# Swapping residues in a minibinder for a YceI family protein

Target, a YceI family protein from Actinomycetes: MPTTTPQLGRYKLDPGTSTVTFLTRHLFGLGVVRGTFPLRSGTVDVTEPATDSRMHVELDTAGFRTGNPRRDASVRAMLDVARFPVMTYQDRKLTVRDVTVEVPLAVEEITVVPGGFLALATARVDRYAFGVSAYRGLAARFLDVTVEVTCLRS

Starting binder and first baseline: GKFHFKSIDEAVDAAIELLHRPLEFGDEQADEDVNDMYAEGMATLSDDDKKEFQAKLLKAYQAKFE

The predicted pose of the binder on its target:
């Protein structure tokens, strides 16, 4: 039976049913880019109070896709995926390449299901904060990220 | 201003050429130049010419890079 309050404890994120999608504008705002980063792994510790809950998420940077191979190659080069194949989110901080910045997640919806919960969360990421500031006409500074995760009780 | 074009089509062609350099070579100066060109156009063009420039730029960009 669904409720809005998950049981306390540790959950694993299911990469197969979880998505991290971003939306940004490009070309001086004239166009829209949608892309995805594959979830590699993740855990959530649901605690009381809920605001003390903790998470650790790893994203596969090399798996980045927007449906445009040339753009994807440029982004992978900009992110230096050969040296930094993983982005991590832990305790409200996102690490991209070798830079760690606080990026709050806004939890929009939680749906309790047998064995775990589904969560919808959003964030706004400032790429300049990570030193990823090239291509100012081609890529917007901010990315709107939507996280849809399936969390299964450990 | 700094940029002088005989037509909107010429300006679009120039912008596309400048955009090519950051995409392939990481050319920071070309990136700066295209940003300056766009800003000058938005500051000096009539509303109708702005719309024409923007529409043609997006179409040309999609044709070349997507």

All structures and outcomes here are computed predictions, with no experiment to confirm them.

## Variant 1

What happens to predicted binding with S to P at position 46?

Result: It likely goes down. Binder S46 sits in a loop without lasting target contact, yet the variant has no reliable placement. Contacts do not explain this; proline may restrict the loop.

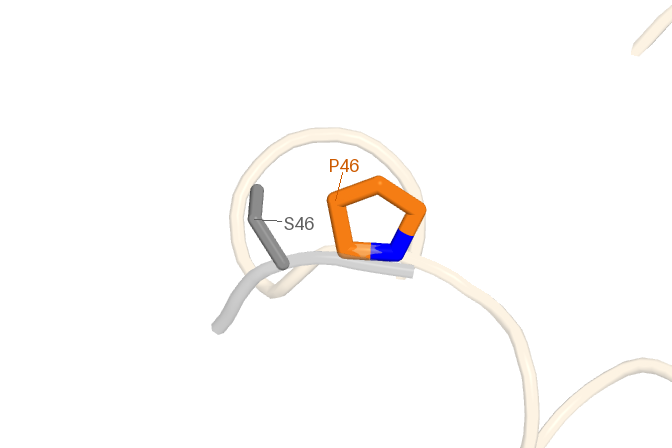
S to P at position 46, old side chain gray and new orange, with no target residue (blue elsewhere) nearby. In every panel, a dashed line is a polar contact in that particular model; the discussion ignores those that don't recur across predictions.

## Variant 2

Can L to I at position 19 out-bind the baseline in prediction?

Result: No, it falls short. Binder L19, in helix 1, rests against target L138. With isoleucine, docking becomes uncertain, perhaps because branching nearer the backbone fits these surroundings poorly.

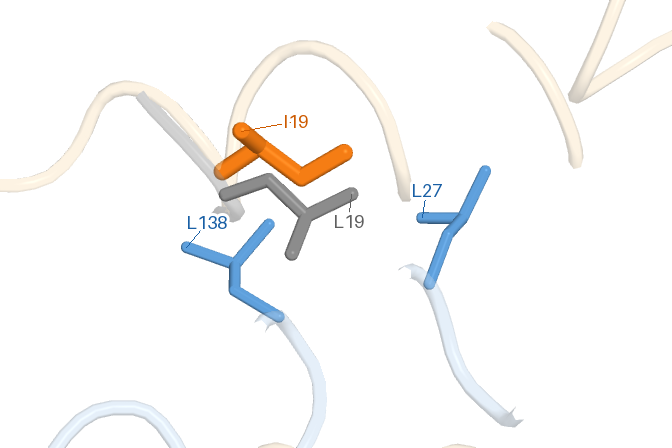
L to I at position 19, overlaid on the earlier pose beside target L27 and L138.

## Variant 3

Does P to L at position 22 tend to improve or spoil modelled binding?

Result: It tends to improve it greatly, making this the baseline. This helix 1 position still touches target Y135 but loses its backbone hydrogen bond there. Binder E24 gains a salt bridge to target R70, while binder L19 loosens from target L138. Removing proline's constraint may let the segment settle better.

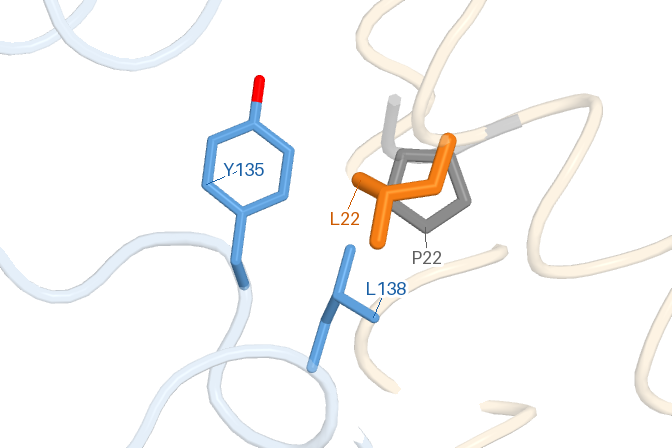
P to L at position 22, with target Y135 and L138.

## Variant 4

Good or bad for predicted binding: L to I at position 19, L to Y at 23 and D to E at 31?

Result: Good, and all three carry forward. Binder I19 meets target L138, and Y23 trades target R70 and L138 for Y135. In helix 2, E31 keeps hydrogen bonds to the backbone of target Y135 and R136, and binder N35 gains one to R136. I19 hurt earlier, so context may matter, but no swap earns individual credit.

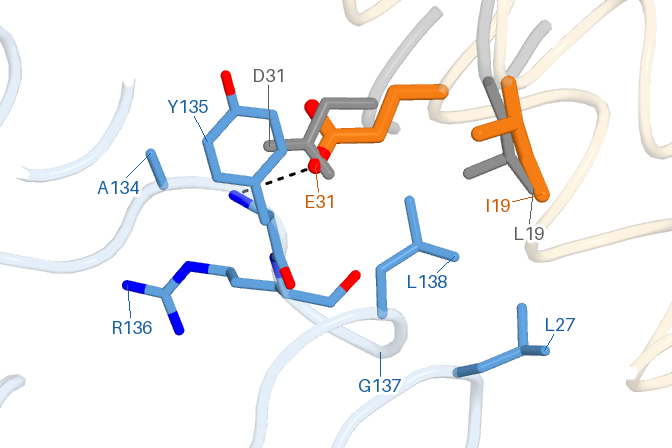
D to E at position 31 and L to I at 19, with target Y135, R136 and L138.

## Variant 5

Do N to F at position 35, Y to E at 38 and E to H at 66 reduce the predicted hold?

Result: Yes, sharply, and no dependable complex emerges. Binder N35 bonded to target R136's backbone, Y38 lay against target F28, and terminal E66 paired with target R71. The swaps plausibly mismatch all three partners.

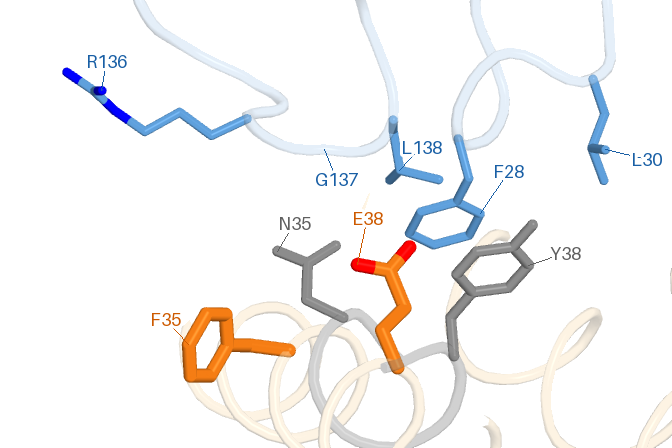
N to F at position 35 and Y to E at 38, overlaid on the earlier pose near target F28 and R136.

## Variant 6

Introduce E to V at position 31, Y to N at 61 and F to Q at 65: what happens?

Result: Predicted binding decreases steeply, leaving placement uncertain. Valine cannot make E31's side-chain hydrogen bonds, and asparagine lacks the helix 3 ring that covered target H26 and L27. Either loss could contribute.

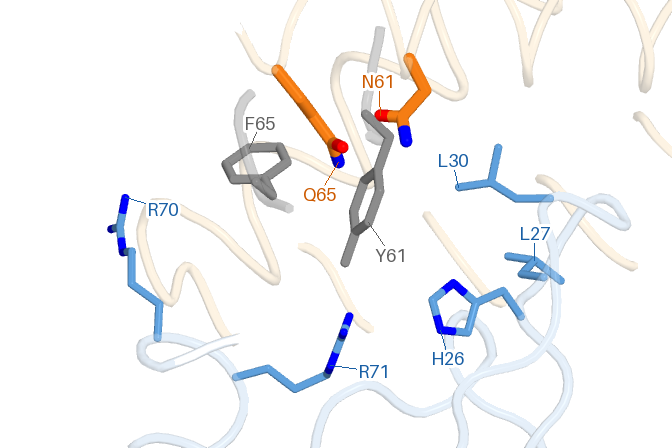
Y to N at position 61 and F to Q at 65, with target H26, L27 and R71.

## Variant 7

What happens to modelled binding with L to R at position 22, E to Y at 31 and E to I at 66?

Result: It likely goes far down. The binder docks differently: R22 leaves target Y135, I66 lands there, and Y31 meets target L27. Losing both acidic anchors may permit this rearrangement.

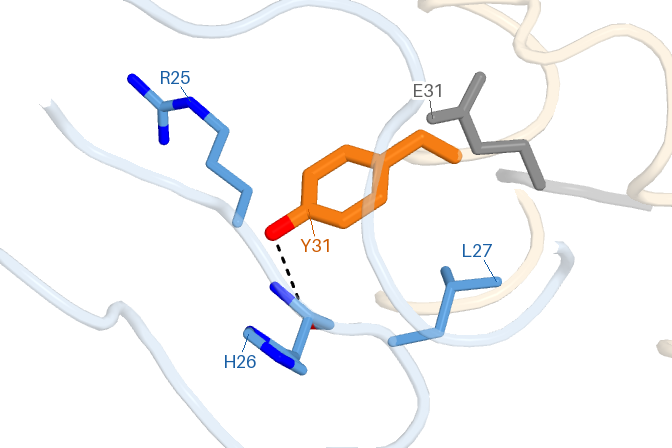
E to Y at position 31, with the old binder overlaid on the new pose near target R25, H26 and L27.

## Variant 8

Can N to D at position 35, L to A at 57 and F to W at 65 out-bind the baseline?

Result: No, the prediction falls far short, without a convincing fit. Alanine probably cannot fill binder L57's place against target L27 and F28, and aspartate lacks asparagine's hydrogen bond donor.

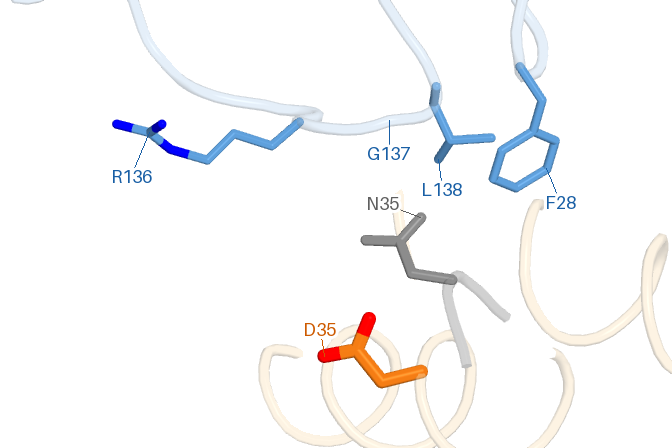
N to D at position 35, overlaid on the earlier pose near target R136 and G137.

## Variant 9

Do L to M at position 22, E to D at 31 and Y to W at 61 improve or spoil predicted binding?

Result: They tend to spoil it. M22 adds target L138 and W61 retains target H26 and L27. However, binder positions 31 and 35 stop bonding to target R136's backbone, and E66 loses target R71. Extra packing apparently cannot repay these polar losses.

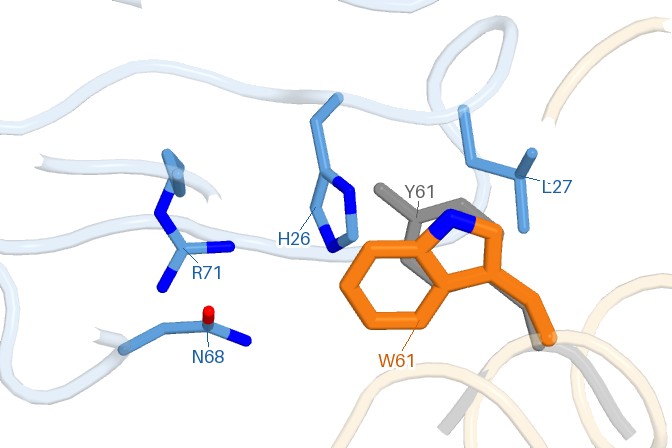
Y to W at position 61, with target H26, L27 and R71.

## Variant 10

Good or bad for computed binding: E to Y at position 31, L to F at 58 and F to H at 65?

Result: Very bad, with docking unresolved. Rings replace E31's hydrogen-bonding carboxylate and the leucine against target L27 and L30, possibly crowding both sites.

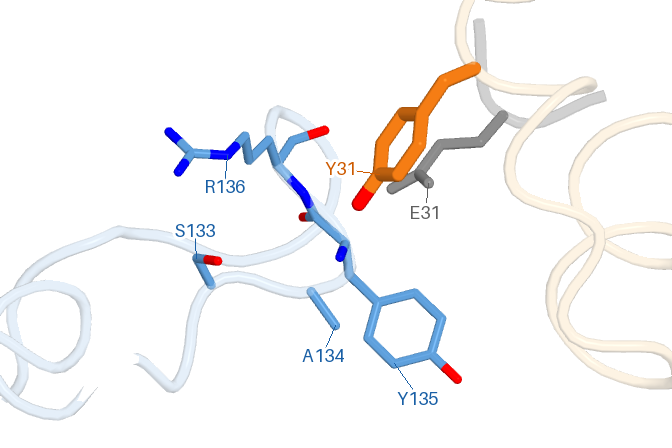
E to Y at position 31, overlaid on the earlier pose near target Y135 and R136.

## Variant 11

Does E to Q at position 40 reduce the predicted hold?

Result: No, the hold is about the same, and the baseline stays. Neither residue at this helix 2 position steadily engages the target, so its charge seems unimportant.

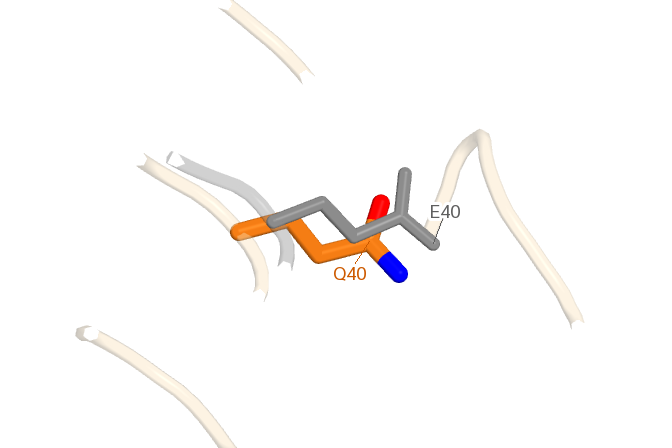
E to Q at position 40, with no target residue nearby.

## Variant 12

Introduce L to P at position 22, Y to L at 23 and F to L at 25: what happens?

Result: Predicted binding decreases. P22 only grazes target Y135, where leucine sat firmly. L23 keeps that partner and loop position 25 stays unengaged, so proline is the likeliest cause.

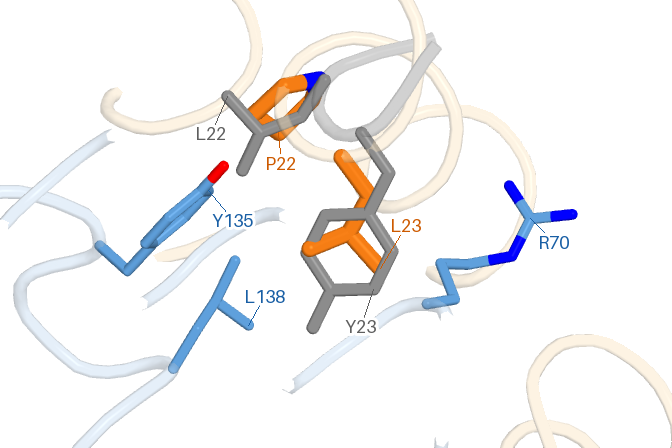
L to P at position 22 and Y to L at 23, with target R70, Y135 and L138.

## Variant 13

What happens to predicted binding with Y to L at position 38, Y to I at 61 and F to N at 65?

Result: It likely drops heavily, and no trustworthy arrangement appears. Smaller side chains may fail to replace the tyrosines against target F28, H26 and L27. Binder F65 bonded to target N68 through its backbone, so its ring's role is unclear.

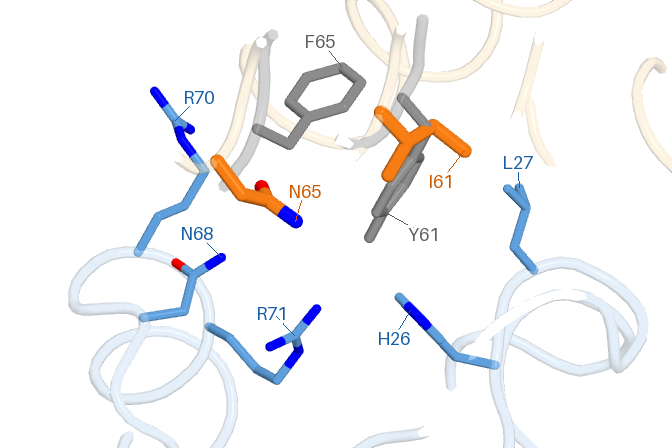
Y to I at position 61 and F to N at 65, overlaid on the earlier pose near target H26, L27 and N68.

## Variant 14

Can E to F at position 31, L to I at 57 and Y to F at 61 out-bind the baseline?

Result: No, it is predicted to fall far short. F31 touches target Y135 and R136 without hydrogen bonding, and I57 loses target F28, though F61 keeps its partners. The binder shifts, and its I19, Y23 and V34 lose their packing, suggesting those bonds helped position it.

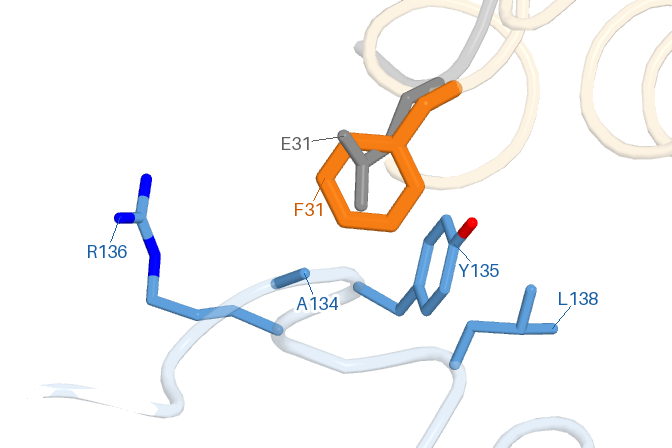
E to F at position 31, with target Y135 and R136.

## Variant 15

Do E to F at position 31, F to A at 65 and E to P at 66 improve or spoil modelled binding?

Result: They tend to spoil it severely, leaving no credible docking. The likely cost is losing the carboxylates that held target R71 and the backbone of target Y135 and R136.

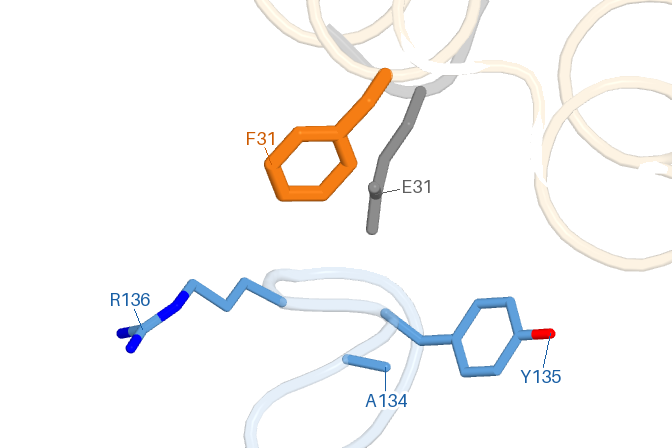
E to F at position 31, overlaid on the earlier pose near target Y135 and R136.

## Variant 16

Good or bad for predicted binding: L to V at position 22, F to G at 25 and G to L at 41?

Result: Good, and this becomes the baseline. Binder V22 and Y23 now touch target L138 as well as Y135. N35 nestles against target R136, although L57 loses target F28. Positions 25 and 41 make no lasting target contact; glycine may ease the loop and leucine stabilize helix 2, but the contributions cannot be separated.

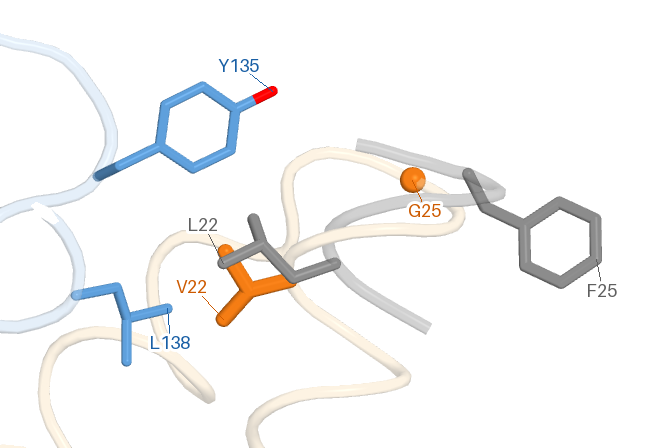
L to V at position 22 and F to G at 25, with target Y135 and L138.

## Variant 17

Do V to E at position 22, Y to M at 23 and E to S at 32 reduce the predicted hold?

Result: Yes, the hold is reduced. E22 keeps target Y135 and L138, but M23 merely brushes them, suggesting tyrosine's broad ring helped. Position 32 loses its faint touch on target R136, and binder N35 its packing there.

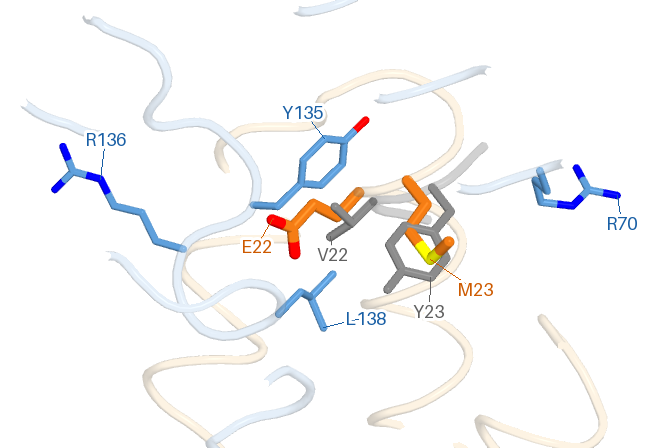
Y to M at position 23 and V to E at 22, with target Y135 and L138.

## Variant 18

Introduce E to D at position 10: what happens?

Result: Predicted binding stays roughly put, and the swap is not kept. This helix 1 position retains its charge and makes no consistent target contact either way.

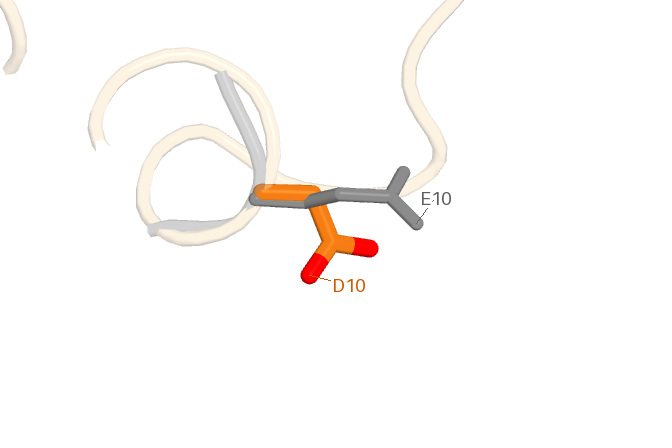
E to D at position 10, with no target residue nearby.

## What the predictions favor

The best design is variant 16, predicted to bind far better than the start: GKFHFKSIDEAVDAAIELIHRVYEGGDEQAEEDVNDMYAELMATLSDDDKKEFQAKLLKAYQAKFE

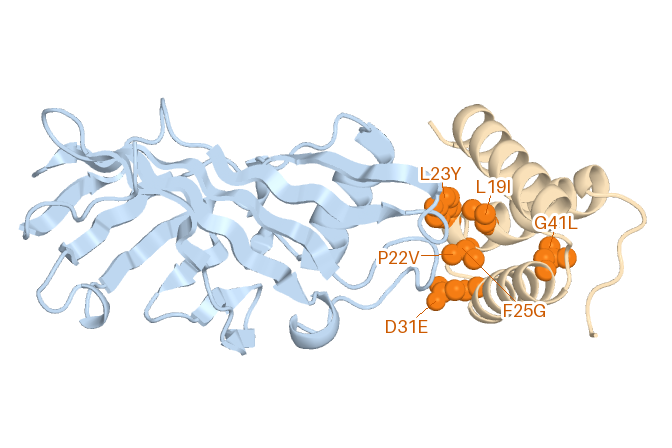
The final complex, target pale blue and binder pale orange, with changed side chains as orange spheres.

Its confidently modelled interface builds on variants 3, 4 and 16. The predictions favor nonpolar or aromatic side chains over two target loops. Binder I19, V22 and Y23 cover the patch formed by target Y135 and L138. Binder V34 and Y38 meet target F28, while binder L57, L58 and Y61 gather around target L27, with Q54 against target L30.

They also favor polar anchors: glutamate at 31 and asparagine at 35 for target R136's backbone, and glutamate at 66 for target R71. They disfavor proline at binder positions 22 and 46. Hydrophobic or aromatic residues at 31, loss of E66, and smaller side chains at 38, 57 or 61 also look worth avoiding, though that evidence comes only from combined swaps.